Substitutions in a nanobody against a bacterial DUF3363 protein

The target is a bacterial DUF3363 domain-containing protein.

Target sequence: MALRPCNRELAQAAKDIAADTGLAHRPVADGQRVAGIYRRSVMLASGRYTMLDDGMGFSLVPWKPVIEQRLGQQLAATVRGGGVSWEIGRQRGPAVG

Starting nanobody: EVQLVESGGGLVQTGGSLRLSCTASGSISIFFFMGWYRQVPGTQYELVAGIFNNGRTFYEDSVKGRFTISRDNAKNTLYLQMNSLKPEDTGMYYCAGFGLRSLSRSWGQGTQVTVSS

Folding the sequences together gives this model.
Amino acid sequence: MALRPCNRELAQAAKDIAADTGLAHRPVADGQRVAGIYRRSVMLASGRYTMLDDGMGFSLVPWKPVIEQRLGQQLAATVRGGGVSWEIGRQRGPAVG
Amino acid sequence: EVQLVESGGGLVQTGGSLRLSCTASGSISIFFFMGWYRQVPGTQYELVAGIFNNGRTFYEDSVKGRFTISRDNAKNTLYLQMNSLKPEDTGMYYCAGFGLRSLSRSWGQGTQVTVSS
């Protein structure tokens, strides 16, 4: 039975980021709420993922367009059933002109 | 609510130094992360340097070795020491502070940094 490509890709992306940053990878369980600073994204064949850094380590969370303007800012998300629900605070930071 | 006010910007020659300060109206210990962000007109802002409440720091690659972020909880102030400045460091610099789980956030009004060649 073939392994799902997204599981291998995600595991490899986490290893690469951990090696690059020295940060511990903190896997996200189904239904778990995670929060952190949106540090970067990675594009995988299975989709785009968001690196959240909570100071202790990082999580990888599915990306959605709603966070496009929030790079470098604090976000929270809940991952359930392969989907993601992003929570975004009211203040967006300095407006682009 | 905690207000943040930046100071220390100005005009400086290439190779010069500036120290930015960000003074809070209340305790900065409420922020799990504070950062300096910069924006060149017509572009998106970027996180230049950050510091977590456990003391771990982050620097954008282009400023590593030249910039140093620090925080002084007793003075409720965040600092950015900028050395070996280059024209590409020119921009409006903003201080921001973020709570972790509450999604609370504060932003300053910005201080201009201009580096001439």
């Amino acid at each position: 039975m073939a392994l799902r490509p997204c599981n291998r890709e995600l595991a490899q992306a986490a290893k690469d980021i951990a090696a690059d940053t020295g940060l511990a990878h903190r896997p996200v369980a189904d239904g778990q709420r995670v929060a952190g600073i949106y540090r970067r994204s990675v594009m995988l064949a299975s989709g785009r993922y968001t690196m959240l850094d909570d100071g202790m380590g990082f999580s990888l969370v599915p990306w959605k367009p709603v966070i496009e303007q929030r790079l470098g800012q604090q976000l929270a998300a809940t991952v359930r059933g392969g989907g993601v629900s992003w929570e975004i605070g009211r203040q967006r930071g300095p407006a682009v002109g | 609510e905690v207000q943040l006010v930046e100071s220390g910007g100005g005009l400086v020659q290439t190779g010069g130094s500036l120290r930015l300060s960000c003074t809070a109206s209340g305790s900065i210990s409420i922020f799990f992360f504070m950062g300096w962000y910069r924006q060149v007109p017509g572009t998106q802002y970027e996180l230049v340097a950050g510091i977590f409440n456990n003391g771990r720091t982050f620097y954008e690659d282009s400023v590593k070795g030249r910039f140093t972020i620090s925080r002084d909880n007793a003075k409720n102030t965040l600092y950015l020491q900028m050395n070996s400045l280059k024209p590409e460091d020119t921009g409006m610099y903003y201080c921001a502070g973020f709570g972790l789980r509450s999604l609370s956030r504060s932003w300053g009004q910005g201080t201009q940094v201009t580096v001439s060649s």

Every structure and binding outcome here is computed rather than measured.

The first variant is R56→G + L103→Q. In the binder's CDR2, R56 forms a salt bridge with target D53, rests on L23 and lies near the like-charged R39. In CDR3, L103 lies against target Q74, L75 and E87. The result is a far poorer predicted binder, with no reliable docked structure, so the starting design remains the parent. Losing either the charge pair or the hydrophobic contact could be responsible.

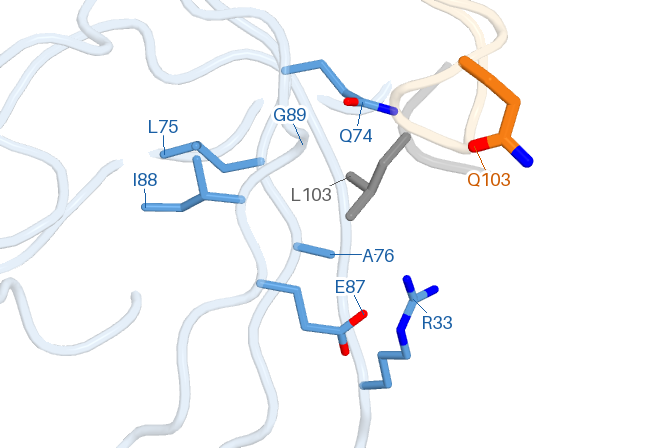
L103→Q on the parent's pose near target Q74, L75 and E87, with the old side chain gray, the new one orange and target residues blue. Throughout, dashed lines are the polar contacts of just the one model drawn; some don't hold up in repeat predictions, and the text doesn't count them.

R56→G + L103→P replaces the same two side chains, which face target D53 and L75. This too is a much poorer predicted binder that cannot be placed confidently. Proline may distort CDR3, but the shared glycine could explain both results.

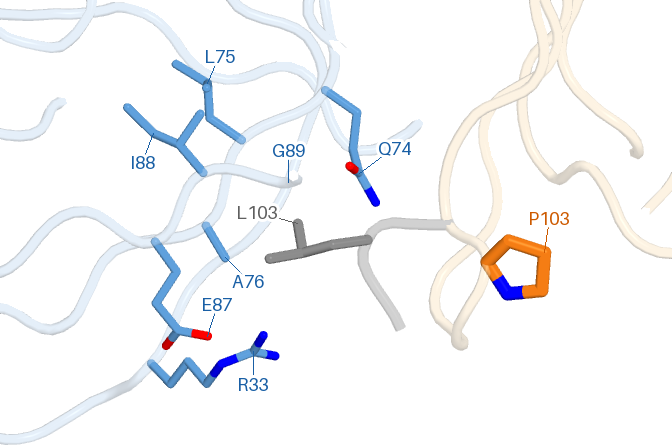
L103→P overlaid on the parent's pose beside target Q74, L75 and E87.

R56→I + R105→S changes the partner of target D53 and a CDR3 arginine that hydrogen-bonds to target Q73 and the Q74 and Q91 backbones. The variant is a poorer predicted binder. I56 only grazes target G55, and S105 scarcely reaches target R90 and Q91. Binder F32 and L100 also lose contacts, suggesting a wider loosening.

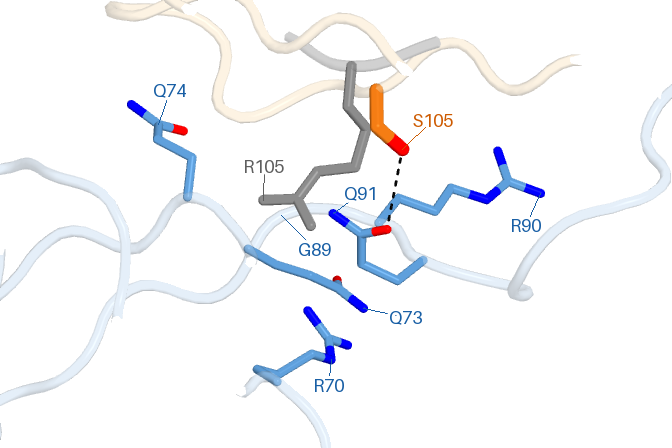
R105→S with target Q73, R90 and Q91.

In F52→Y + L103→D, the original CDR2 phenylalanine covers target I37, D53, D54 and G55, while the leucine sits by target L75 and E87. A poorer predicted binder results. Y52 keeps the packing and adds hydrogen bonds to target D53, but D103 makes no lasting contact and several CDR3 hydrogen bonds disappear. The aspartate is the likelier problem, since it suits neither a hydrophobic nor an acidic neighbor.

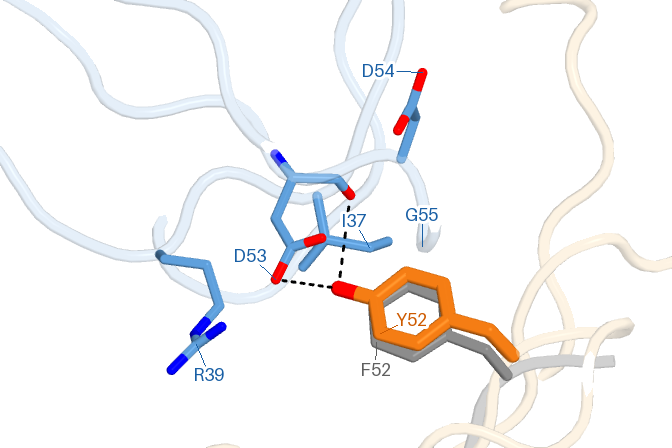
F52→Y among target I37, D53, D54 and G55.

R56→K + L100→Q alters the salt bridge to target D53 and a CDR3 leucine that touches target A35 and bonds through its backbone to target Q74. It is a far poorer predicted binder, lacking a dependable pose. Lysine keeps the charge but may not reproduce arginine's reach and geometry, although the glutamine could equally be at fault.

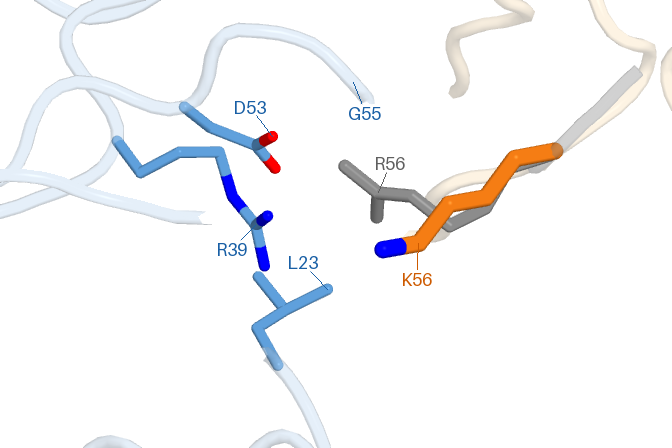
R56→K on the parent's pose near target L23, R39 and D53.

F52→N + F58→E exchanges two CDR2 rings, one over target I37 and D53 to G55, the other against target R39. The pair makes a much poorer predicted binder with no clear placement. Any attraction between glutamate and target R39 apparently cannot make up for the lost aromatic surface.

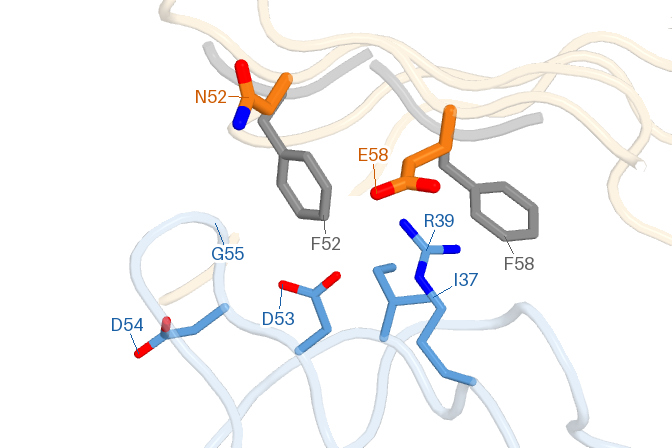
F52→N and F58→E with target I37, R39 and D53.

Next is F32→G + R56→S. F32, in CDR1, contacts target G36, I37, D54 and Q74, and R56 pairs with target D53. This is a far poorer predicted binder, and its docking is uncertain. Such small replacements probably leave both patches uncovered.

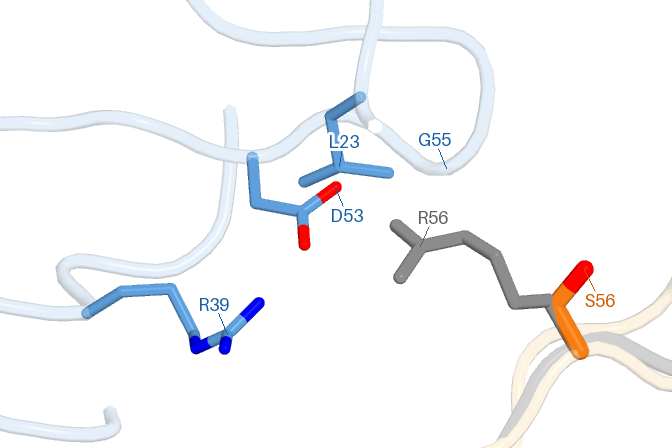
R56→S overlaid on the parent's pose by target L23 and D53.

F52→L + L103→V shrinks the side chains facing target I37 and L75, respectively. The outcome is a much poorer predicted binder without a trustworthy complex. Both replacements are hydrophobic, so size or shape seems to matter at one position at least.

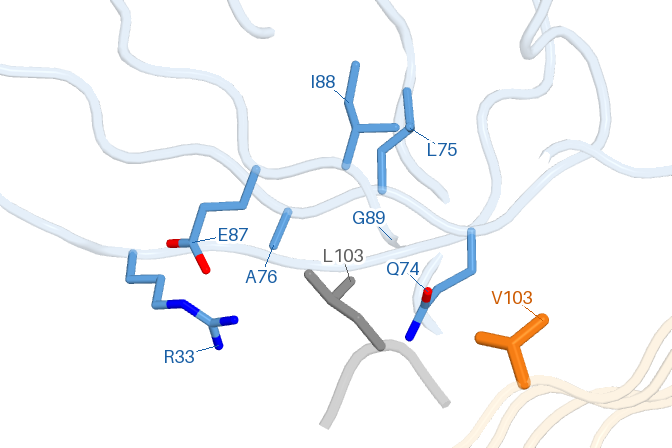
L103→V on the parent's pose near target Q74, L75 and E87.

R56→Y + F98→Q replaces the arginine at target D53 and a CDR3 ring lying on target Q73 and Q74. Again the variant is a far poorer predicted binder with no settled pose. Tyrosine cannot form the salt bridge and glutamine offers less flat surface, and either loss may contribute.

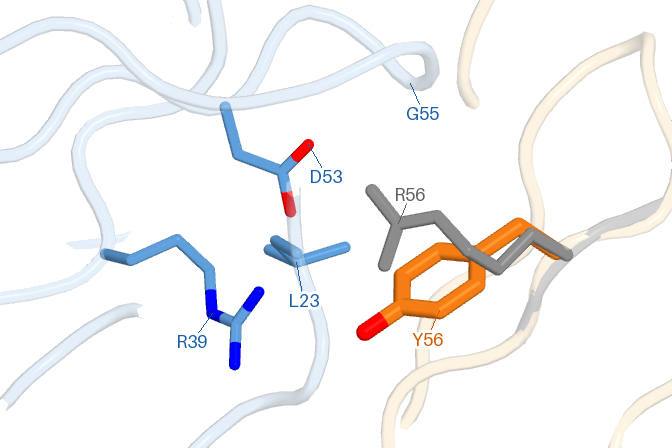
R56→Y on the parent's pose beside target L23, R39 and D53.

With F52→M + F98→L, the rings on target I37 and Q73 give way to nonaromatic hydrophobic groups. This yields a much poorer predicted binder that cannot be docked reliably. A flat ring may be needed at one or both sites.

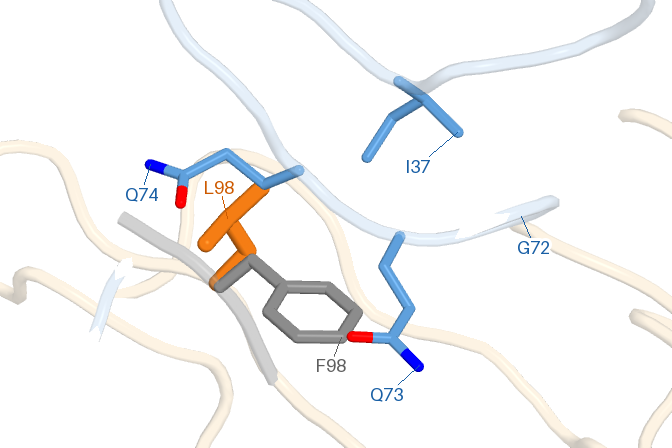
F98→L overlaid on the parent's pose near target Q73 and Q74.

N53→S + F58→Y changes a CDR2 asparagine with no stable target contact and the ring against target R39. The variant is a better predicted binder and becomes the parent. S53 remains out of contact and Y58 still rests on target R39, while a backbone hydrogen bond to target Q74 passes from binder L100 to S104. These contacts do not clearly explain the gain.

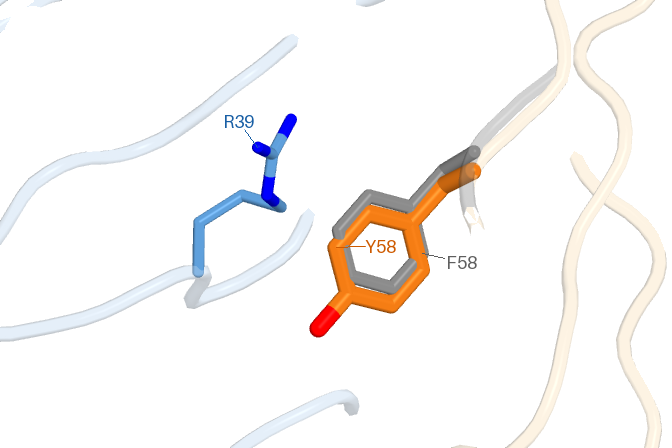
F58→Y beside target R39.

L100→F + R105→D comes next. In this parent, L100 touches target A35 and D54, and R105 hydrogen-bonds to target Q74 near the positive target R70. The variant is an about equally good predicted binder, and the parent stays. F100 finds no steady contact, D105 only brushes target R90, R92 and G93, and two neighboring backbone hydrogen bonds vanish. Relief of charge repulsion may offset those losses.

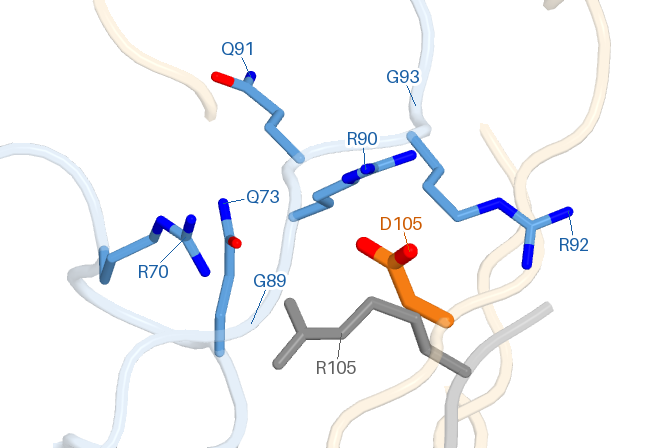
R105→D with target R70, R90, R92 and G93.

F32→N + G99→Q replaces the ring on target G36, I37 and D54 and a CDR3 glycine that just reaches target Q74. This is a better predicted binder, and both substitutions carry forward. N32 and the Q99 backbone each hydrogen-bond to target Q74, and binder R105 gains bonds to target G89 and R90, though some framework packing is lost. The added bonds or a stiffer CDR3 may help, but neither substitution is tested alone.

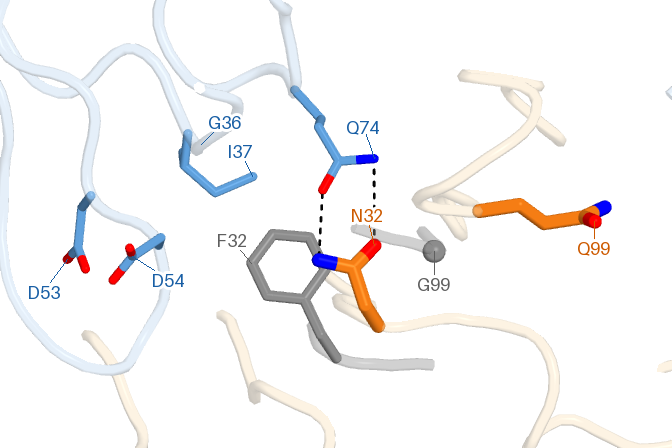
F32→N and G99→Q near target G36, I37, D54 and Q74.

In F52→L + R105→G, the phenylalanine covers target I37 and D53 to G55, and the arginine now engages target Q73, G89, R90 and Q91. The change gives a poorer predicted binder. The pose shifts, with L52 touching only target G55 and G105 keeping just a backbone bond to target R90. Leucine seems unable to span the patch that the ring covers.

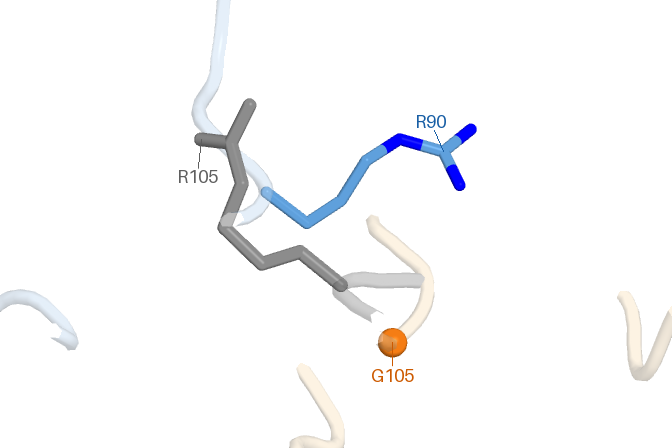
R105→G near target R90, with the parent laid onto the variant's pose.

F33→L + R56→P alters a CDR1 ring on target I37 and the arginine that engages target L23, D53 and G55. It is a far poorer predicted binder, with no credible placement. Proline removes the salt bridge and may bend CDR2, while the leucine's share is unknown.

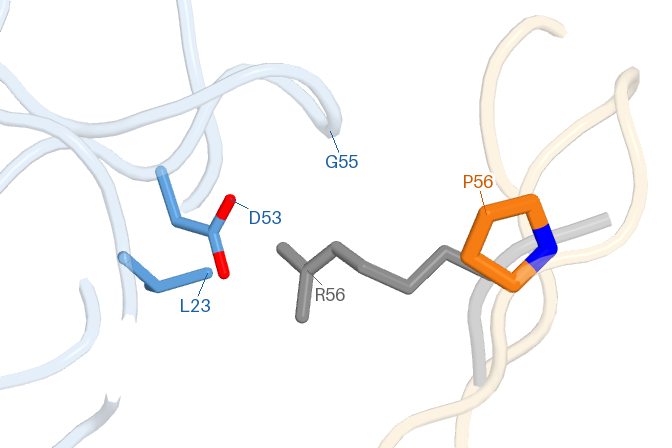
R56→P on the parent's pose by target L23, D53 and G55.

Y58→E + F98→H changes the ring on target R39 and the one on target Q73 and Q74. The result is a much poorer predicted binder. E58 does form a salt bridge with target R39, but it also sits near the negative target D53. H98 keeps its neighbors, while binder N32 and R56 lose hydrogen bonds. The new acid may upset the charge arrangement around binder R56, though histidine could also carry a cost.

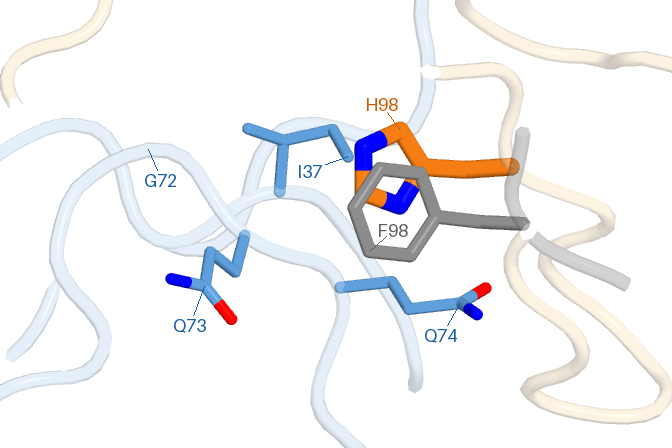
F98→H with target I37, Q73 and Q74.

L100→F + R105→D now returns on the parent carrying N32 and Q99. Here L100 only skims target A35 and Q74, and R105 contacts target Q73 and G89 to Q91, still near target R70. This time it is a better predicted binder and becomes the parent. F100 nestles against target A35, G36, I37, D54 and Q74, and its backbone bonds to target R33. D105 hydrogen-bonds to target Q74 as binder N32 and Q99 let go of it, and framework packing on target P94 returns. F100 covers much the same surface as the original binder F32, so the earlier removal of that ring plausibly makes room for this one.

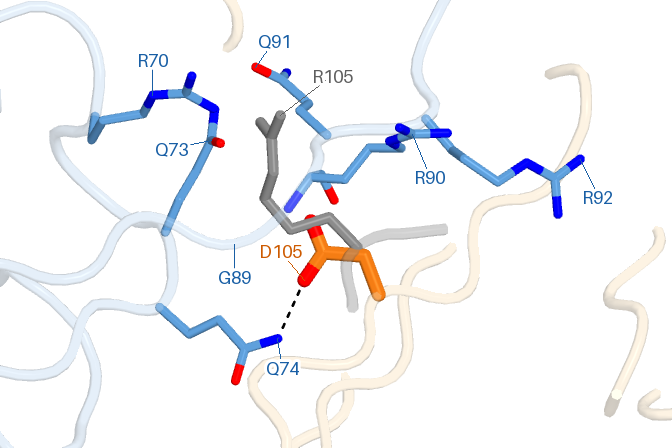
R105→D among target R70, Q73, Q74 and R90.

R56→G + L103→P is repeated on this parent, where R56 holds target L23, D53 and G55, and L103 contacts target Q74, L75, A76, E87 and G89. It is a far poorer predicted binder. G56 loses touch with the target, P103 makes only glancing contacts, and binder F100 and R101 lose their bonds to target R33. Proline lacks a backbone NH and restricts the loop, which may help dislodge CDR3.

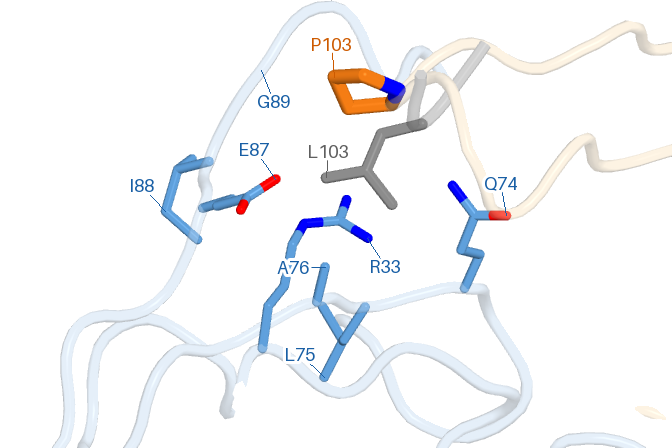
L103→P near target Q74, L75, E87 and G89.

F33→W + S104→M enlarges the ring on target I37 and a CDR3 serine whose backbone bonds to target Q74. As a predicted binder it is essentially unchanged, so the parent is kept. Both contacts persist, although binder F100 and D105 each lose a hydrogen bond. The extra bulk appears to find nothing new to grip.

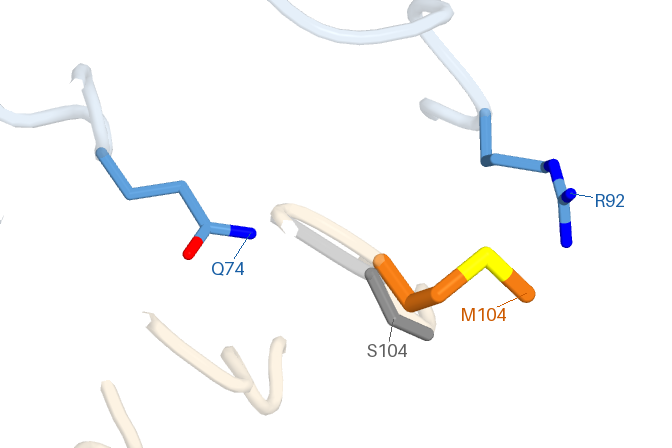
S104→M with target Q74 and R92.

The best design carries F32→N + N53→S + F58→Y + G99→Q + L100→F + R105→D. It is a far better predicted binder than the starting nanobody, with a confidently modelled interface.

Final sequence: EVQLVESGGGLVQTGGSLRLSCTASGSISIFNFMGWYRQVPGTQYELVAGIFSNGRTYYEDSVKGRFTISRDNAKNTLYLQMNSLKPEDTGMYYCAGFQFRSLSDSWGQGTQVTVSS

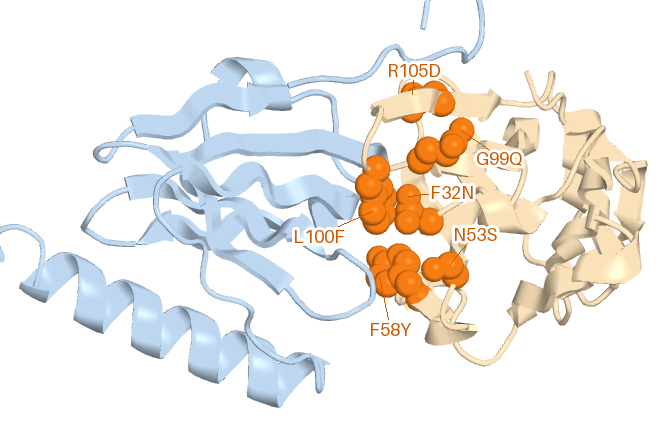
The final complex, with the target pale blue, the binder pale orange and side chains that differ from the start as orange spheres.

The predictions favor aromatic coverage of the target surface around I37, supplied by binder F33, F52, F98 and F100. Tryptophan appears tolerated at 33. F100 with D105 helps only once N32 and Q99 are present, so a pair that is neutral in one parent can be worth retrying in another. In CDR2, the favored arrangement is R56 paired with target D53 and a ring at 58 against target R39. Every variant that replaces R56 is a poorer predicted binder, although each also carries a second substitution.

In CDR3, the predictions favor leucine at 103 against target L75 and its neighbors, along with backbone hydrogen bonds to target R33 and Q74. The framework contributes too, with Y37 and L47 on target G72 and Y45 and Y94 on target P94. On the evidence of paired substitutions, the predictions disfavor nonaromatic residues at binder position 52, smaller or more polar ones at 98 and 103, and glutamate at 58, even when it forms a salt bridge.